The target was a stage 0 sporulation protein A homolog from Clostridia, possibly a single domain of the full protein. Its site spanned two helices and the neighboring strand and loops, mixing exposed aromatic and aliphatic side chains with charged ones. The binder was a nanobody, numbered here sequentially rather than by an antibody scheme. All structures and changes in binding were computational predictions, and none was checked by experiment.

Target sequence: MKDPVILVAEDSKYMRTVIGMTIKGMGYNSLFFAADGFETIEKAILLKPDIITLDITIPKINGLDVIPEILEVSPSSIIIMVTAMHNQDIIKQAIKSGASDFIHKPFQKETLENVIRSHVQKISV

Starting nanobody: EVQLQESGGGLVQAGGSLRLSCAASGSTFSIEEYGWYRQAPGKQREVVAVINDNGETKYVDSVKGRFTISRDNAKNTVYLQMNSLKPEDTAVYYCNVNVFSPLLIQEWGKGTLVTVSS

Modelled complex:
């Protein structure tokens, strides 16, 4: 039974709640949290997460700058950006830096579930 | 609102042991994750160990085999057993929680000083 290590990197308590409850509702138990970009990198080192949900506007180190730092220490992590930004240049930059997917805010719970489930299936190489 | 209080810090000789405790009080409904962090003088705060609600633990490499994190859910308390202490372990140690109350909030303790003399 696959139980991926998931790090939720989000400074908004509301959004952490939505994402965290959704992941727990999917039956995943290896769940951890970070509230700023610096903590996100430290927990990437500590946890080597299979999946990271990452807010672009996370404080201290913004999410676009965090992506290459994460992949330096945890190159196998699947990074799913969660953002209210619709700027195509930002999206393109995130993908070029190594993000695997995007979820636009606001989102339905089912959208987040489907994206996470899709990437968990890929982990079974 | 959840408040955290660390205890168990102090001065210890290299090779010695300490046990840190951190008790959570207030309107605590479901603690998802405890963490121990440390900050040495003039350094950035760093994560030391975490334990989630499933009891899964992770440690930074520099403390593996020497430190053990554990939790007592009945007391809403997290512990850090620190063995084989080294001078480089000298820091202020902070506990941290991620807790549903009812939103997922993060709270930090005030810190407890650990000094390891050579």
């Amino acid at each position: 039974m696959k139980d991926p290590v998931i790090l939720v990197a989000e400074d908004s308590k509301y959004m952490r709640t939505v994402i965290g409850m959704t992941i727990k509702g999917m039956g995943y138990n290896s769940l951890f949290f970070a509230a700023d970009g610096f903590e996100t990198i430290e927990k990437a080192i500590l946890l080597k997460p299979d999946i990271i949900t990452l807010d672009i506007t996370i404080p201290k180190i913004n999410g676009l700058d965090v992506i290459p730092e994460i992949l330096e220490v945890s190159p196998s992590s699947i990074i799913i950006m969660v953002t209210a930004m619709h700027n195509q240049d930002i999206i393109k930059q995130a993908i070029k830096s190594g993000a695997s997917d995007f979820i636009h805010k606001p989102f339905q719970k089912e959208t987040l579930e489907n994206v996470i489930r899709s990437h968990v299936q890929k982990i079974s190489v | 609102e959840v408040q955290l209080q660390e205890s168990g810090g102090g001065l210890v000789q290299a090779g010695g042991s300490l046990r840190l405790s951190c008790a959570a009080s207030g309107s605590t409904f479901s603690i998802e994750e405890y963490g121990w962090y440390r900050q040495a003088p003039g350094k950035q705060r760093e994560v030391v160990a975490v334990i989630n609600d499933n009891g899964e633990t992770k440690y930074v490499d520099s403390v593996k085999g020497r430190f053990t994190i554990s939790r007592d859910n009945a007391k809403n308390t997290v512990y850090l057993q620190m063995n084989s202490l080294k001078p480089e372990d000298t820091a202020v140690y902070y506990c941290n929680v991620n807790v549903f109350s009812p939103l997922l909030i993060q709270e930090w303790g005030k810190g407890t000083l650990v000094t390891v003399s050579s």

Each mutant was built on, and compared with, the best design so far, initially the starting nanobody. Substitutions always refer to the binder.

Changing glutamate 33 to methionine in CDR1 made the modelled interface deteriorate sharply. Glu33 had formed a salt bridge with target Lys43 and a hydrogen bond to the backbone of target Phe33, while resting against target Phe32. Methionine touched both phenylalanines but made neither polar interaction, suggesting that nonpolar contact could not replace the carboxylate.

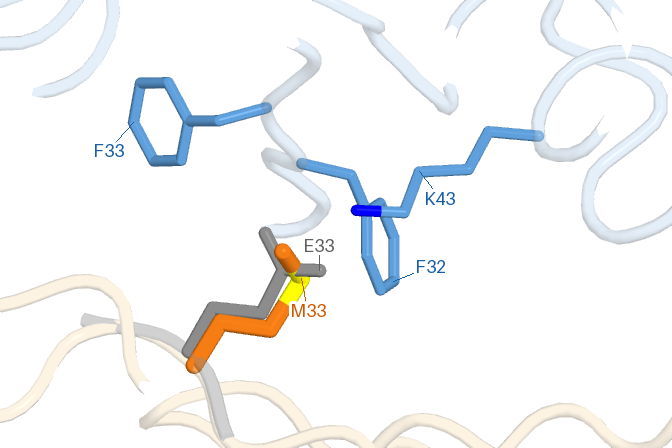
Glutamate 33 to methionine near target Phe32, Phe33 and Lys43, with the old side chain gray, the new one orange and target residues blue. Each close-up shows one of several predicted models, with close polar atoms joined by dashes; only those that persist from model to model count as bonds in the text.

A mutant combining asparagine 54 to isoleucine in CDR2 with leucine 104 to isoleucine in CDR3 ranked higher. Ile54 lay against target Asn29, as asparagine had. Ile104 kept the backbone hydrogen bonds to target Arg16 and Thr17 and the packing with these and Phe33, and also reached target Met21. That nonpolar contact may have helped, although the two substitutions were not separated. Both were carried forward.

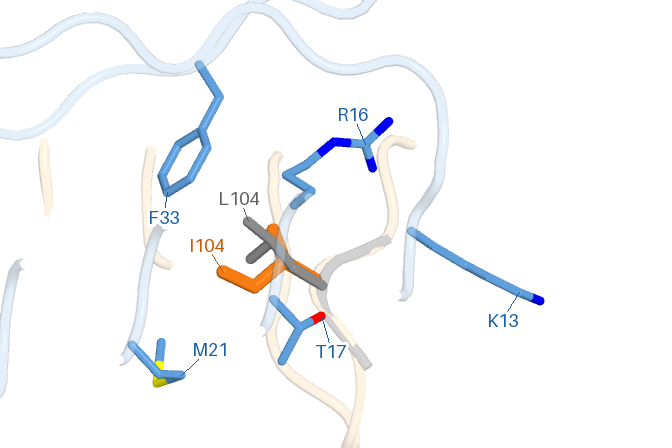
Leucine 104 to isoleucine among target Lys13, Arg16, Thr17, Met21 and Phe33.

Isoleucine 54 to threonine together with leucine 103 to phenylalanine in CDR3 left the ranking about the same. Thr54 still met target Asn29, and the ring at 103 retained target Lys13 while exchanging Thr17 for Tyr14. One set of surface contacts apparently served as well as the other, and neither substitution was kept.

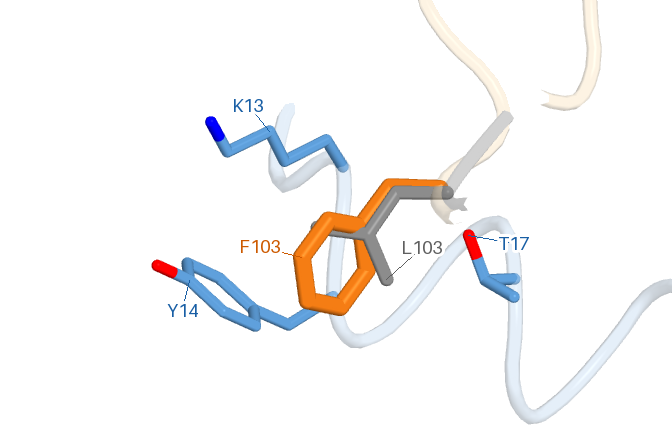
Leucine 103 to phenylalanine beside target Lys13, Tyr14 and Thr17.

Glutamate 33 to arginine was strongly disfavored by the calculation. The complex could not be modelled reliably, so the new contacts were unknown. Replacing the acidic partner of target Lys43 with a positive charge plausibly turned attraction into repulsion.

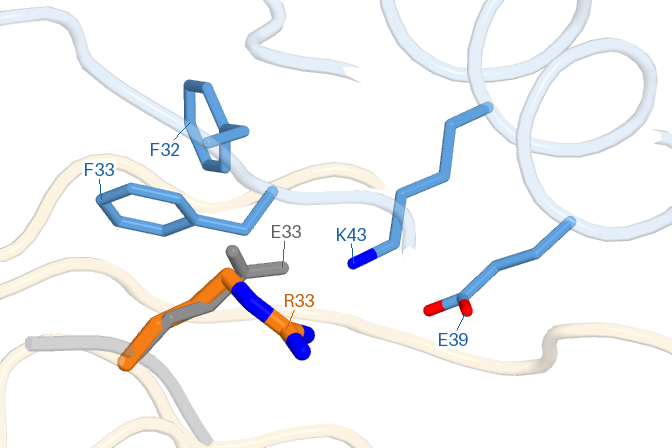
Glutamate 33 to arginine, overlaid on the earlier pose, with target Phe32, Phe33, Glu39 and Lys43.

With lysine 58 to phenylalanine in CDR2 and isoleucine 104 to proline, the design ranked far lower. The nanobody docked differently: residue 58 moved from target Leu46 and Leu47 to Tyr14, Thr17, Val18 and Met21, while residue 104 shifted to target Phe32, Lys43 and Leu46. Proline lacks an amide hydrogen and restricts the backbone, which may have disrupted the hydrogen bonds at 104, but either substitution could have contributed.

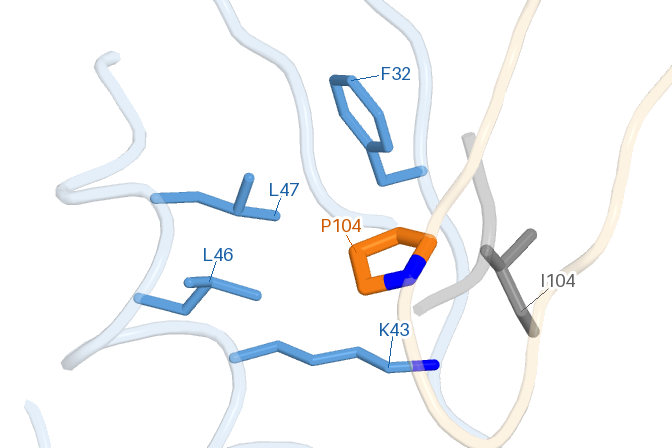
Isoleucine 104 to proline, with the old binder overlaid on the new pose, near target Phe32, Lys43, Leu46 and Leu47.

Lysine 58 to alanine alone was computed to be highly unfavorable. The lysine had lain along target Leu46 and Leu47, presumably through its hydrocarbon stem. The mutant yielded no trustworthy binding geometry, so its contacts could not explain the decline.

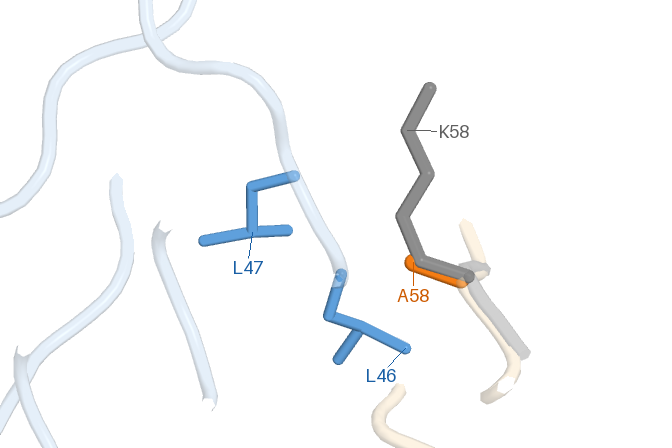
Lysine 58 to alanine, superimposed on the earlier pose, beside target Leu46 and Leu47.

Proline 102 to glutamate in CDR3 was computed to be roughly neutral. Both residues only grazed target Thr17, consistent with a position at the margin of the interface. Proline was retained.

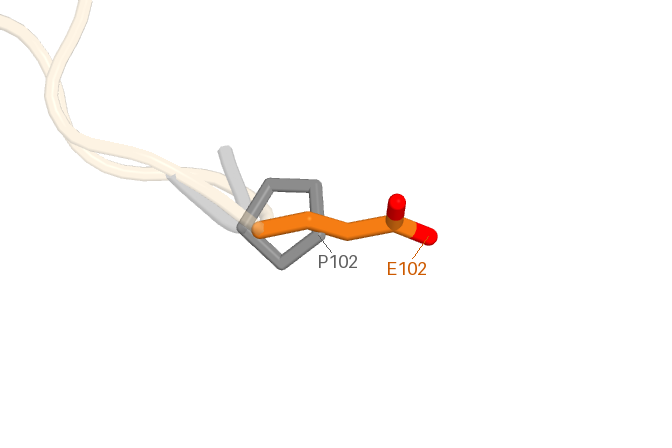
Proline 102 to glutamate, with no target residue close enough to be drawn.

The modelled interface deteriorated greatly when glutamate 33 to threonine was paired with glutamate 56 to tyrosine in CDR2. Thr33 touched target Phe32 and Phe33 but lost the salt bridge and backbone hydrogen bond. Tyr56 stayed against target Phe32 and reached Val5, giving up the hydrogen bond to Ser30. Given the earlier mutants, losing Glu33 might have sufficed, leaving the effect of the tyrosine unresolved.

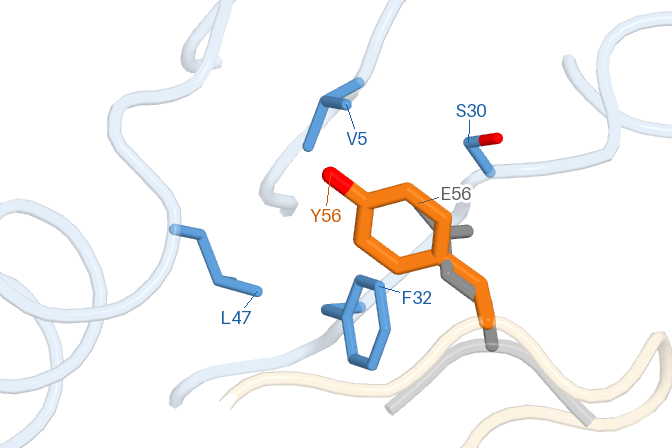
Glutamate 56 to tyrosine near target Val5, Ser30, Phe32 and Leu47.

Glutamate 32 to leucine in CDR1 was favored by the calculation. It traded a salt bridge with target Lys24 for packing against target Phe33. Exposed salt bridges often contribute little because water competes for both charges, so covering the aromatic ring with a moderately sized nonpolar group was probably worth more. This mutant became the best design so far.

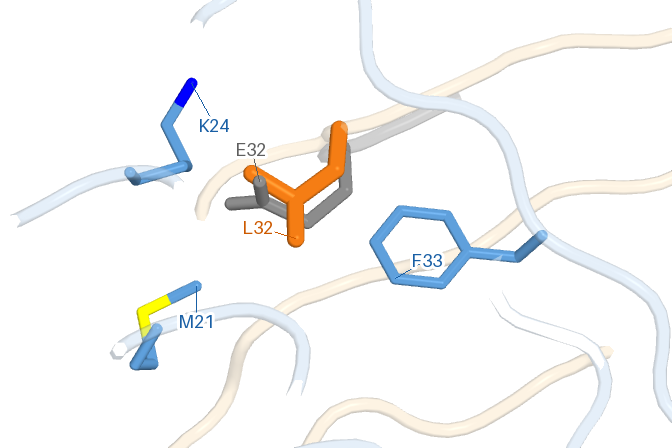
Glutamate 32 to leucine beside target Met21, Lys24 and Phe33.

Isoleucine 54 to asparagine combined with leucine 103 to glycine was expected to hurt binding. The restored asparagine still contacted target Asn29, but Gly103 scarcely reached target Lys13 and Thr17, whereas leucine had covered both and Tyr14. Lost packing and a more flexible loop were plausible causes, though the reversion at 54 could also have mattered.

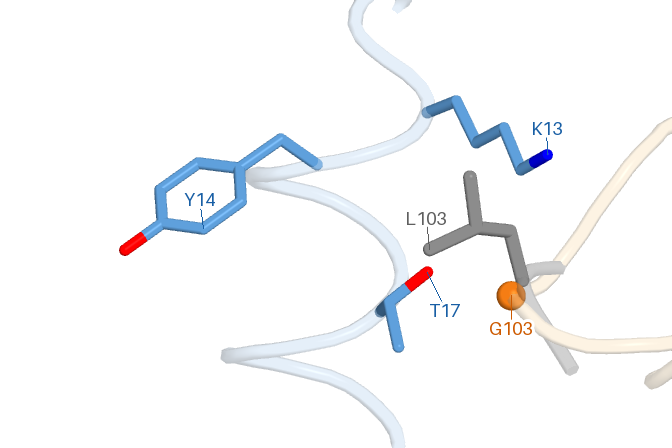
Leucine 103 to glycine near target Lys13, Tyr14 and Thr17.

The ranking was essentially unchanged by isoleucine 54 to methionine. Either side chain leaned on target Asn29, and binder Asn52 regained a hydrogen bond to that residue's backbone without evident benefit. Isoleucine stayed in place.

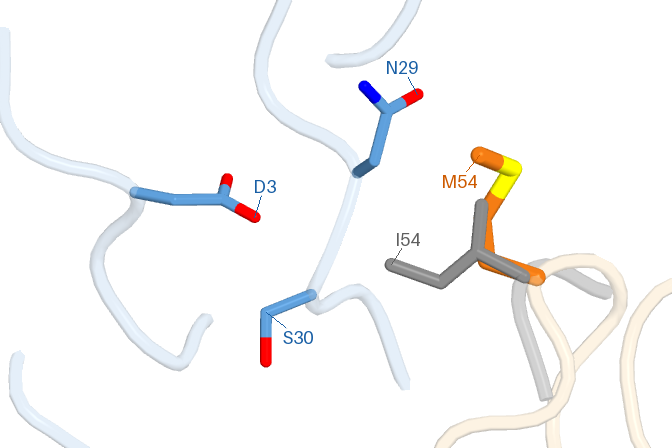
Isoleucine 54 to methionine near target Asp3, Asn29 and Ser30.

Leucine 103 to glutamine was expected neither to help nor to hurt appreciably. Glutamine kept contact with target Lys13 but not Tyr14 or Thr17, suggesting that full nonpolar coverage of this patch was dispensable. It was not adopted.

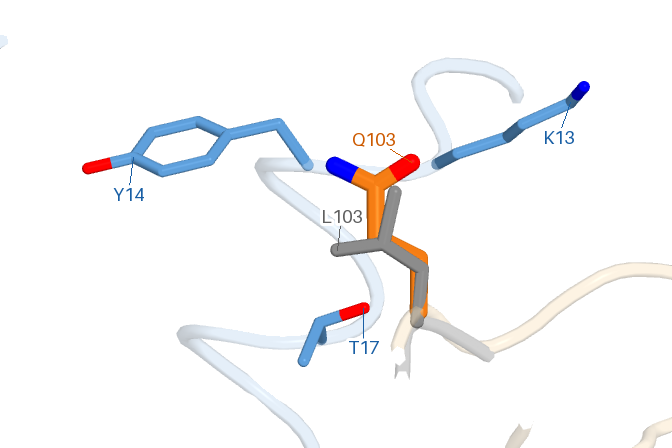
Leucine 103 to glutamine beside target Lys13, Tyr14 and Thr17.

For leucine 32 to tyrosine, the calculation returned a much lower rank. Tyrosine still met target Phe33 and added Lys24, and new polar contacts appeared elsewhere. In CDR3, however, Leu103 lost target Lys13 and Thr17, and Ile104 lost its backbone hydrogen bond to target Arg16. The larger ring may have shifted the binder enough to unseat that loop.

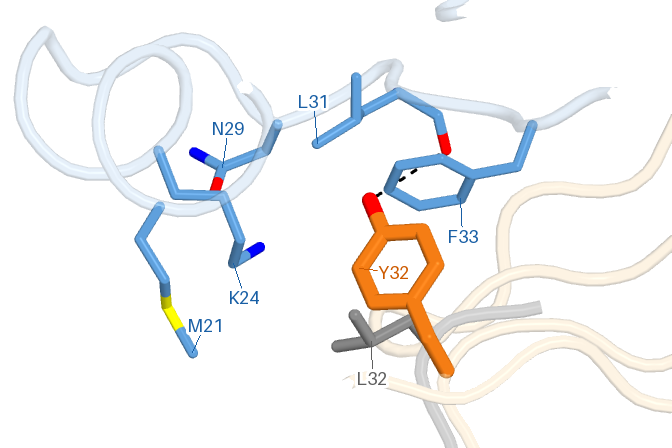
Leucine 32 to tyrosine among target Met21, Lys24, Asn29, Leu31 and Phe33.

Leucine 103 to phenylalanine, now on its own, left the modelled interface about as good as before. The ring contacted target Lys13 and Tyr14 but no longer Thr17. Extra bulk seemed to offer nothing here, and leucine remained.

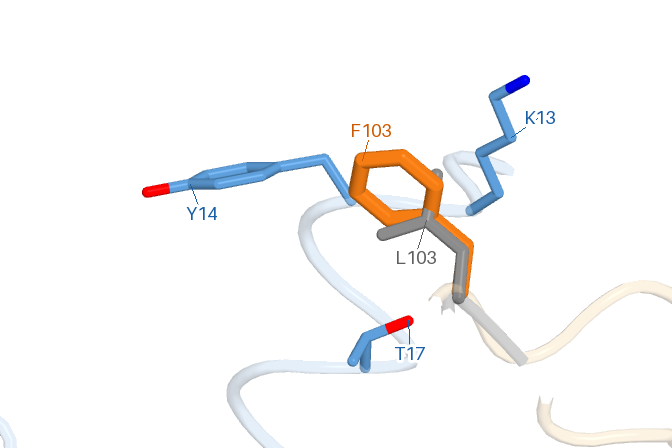
Leucine 103 to phenylalanine with target Lys13, Tyr14 and Thr17.

When lysine 58 to alanine was combined with asparagine 98 to phenylalanine in CDR3, the modelled interface improved. Asn98 had touched only target Phe33, whereas Phe98 also reached target Arg16, Ala34 and Ala35. Ala58 maintained contact with target Leu46 and Leu47, while binder Val50 lost target Leu46 and binder Glu56 lost target Phe32. Because the alanine alone had been unfavorable in an earlier background, the broader aromatic packing was the likelier source of the gain, but Phe98 was never tested separately. Both substitutions were kept.

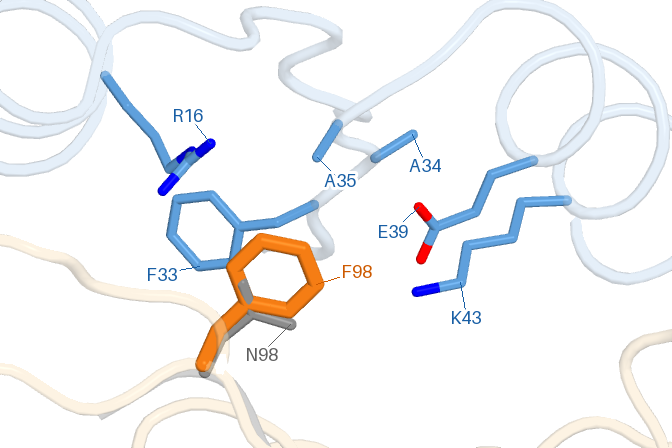
Asparagine 98 to phenylalanine among target Arg16, Phe33, Ala34, Ala35, Glu39 and Lys43.

This mutant was the best design overall, carrying Leu32, Ile54, Ala58, Phe98 and Ile104. It ranked far higher than the starting nanobody, and its interface was predicted with confidence.

Final nanobody: EVQLQESGGGLVQAGGSLRLSCAASGSTFSILEYGWYRQAPGKQREVVAVINDIGETAYVDSVKGRFTISRDNAKNTVYLQMNSLKPEDTAVYYCNVFVFSPLIIQEWGKGTLVTVSS

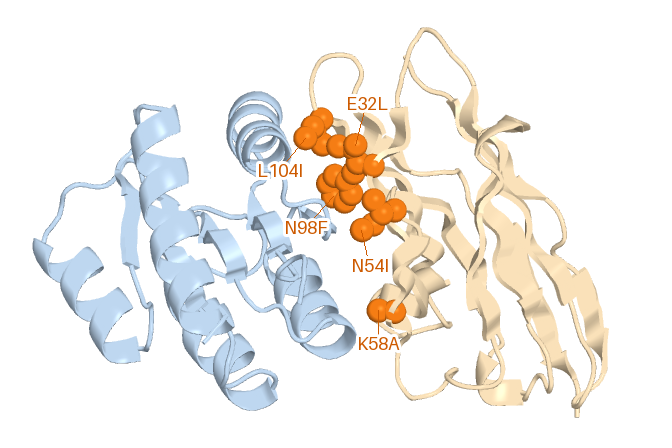
The final complex, with the target pale blue, the binder pale orange and side chains that differ from the start as orange spheres.

Overall, the predictions favored nonpolar packing around target Phe33, supplied by binder Leu32, Phe98 and Ile104, alongside specific polar anchors. Chief among these were a glutamate at binder position 33, paired with target Lys43 and the Phe33 backbone, and backbone hydrogen bonds from binder position 104 to target Arg16 and Thr17. The best design also retained hydrogen bonds from binder Tyr37 and Gln106 to target Glu39 and a salt bridge from binder Asp53 to target Lys24, though these positions were never varied. Binder positions 54, 102 and 103 tolerated both polar and nonpolar side chains. The predictions argued against removing or reversing the charge at 33, placing a bulky tyrosine at 32, or shortening residue 58 without an accompanying change such as Phe98. Glycine at 103 and proline at 104 also warranted caution, although each was seen only in a double mutant.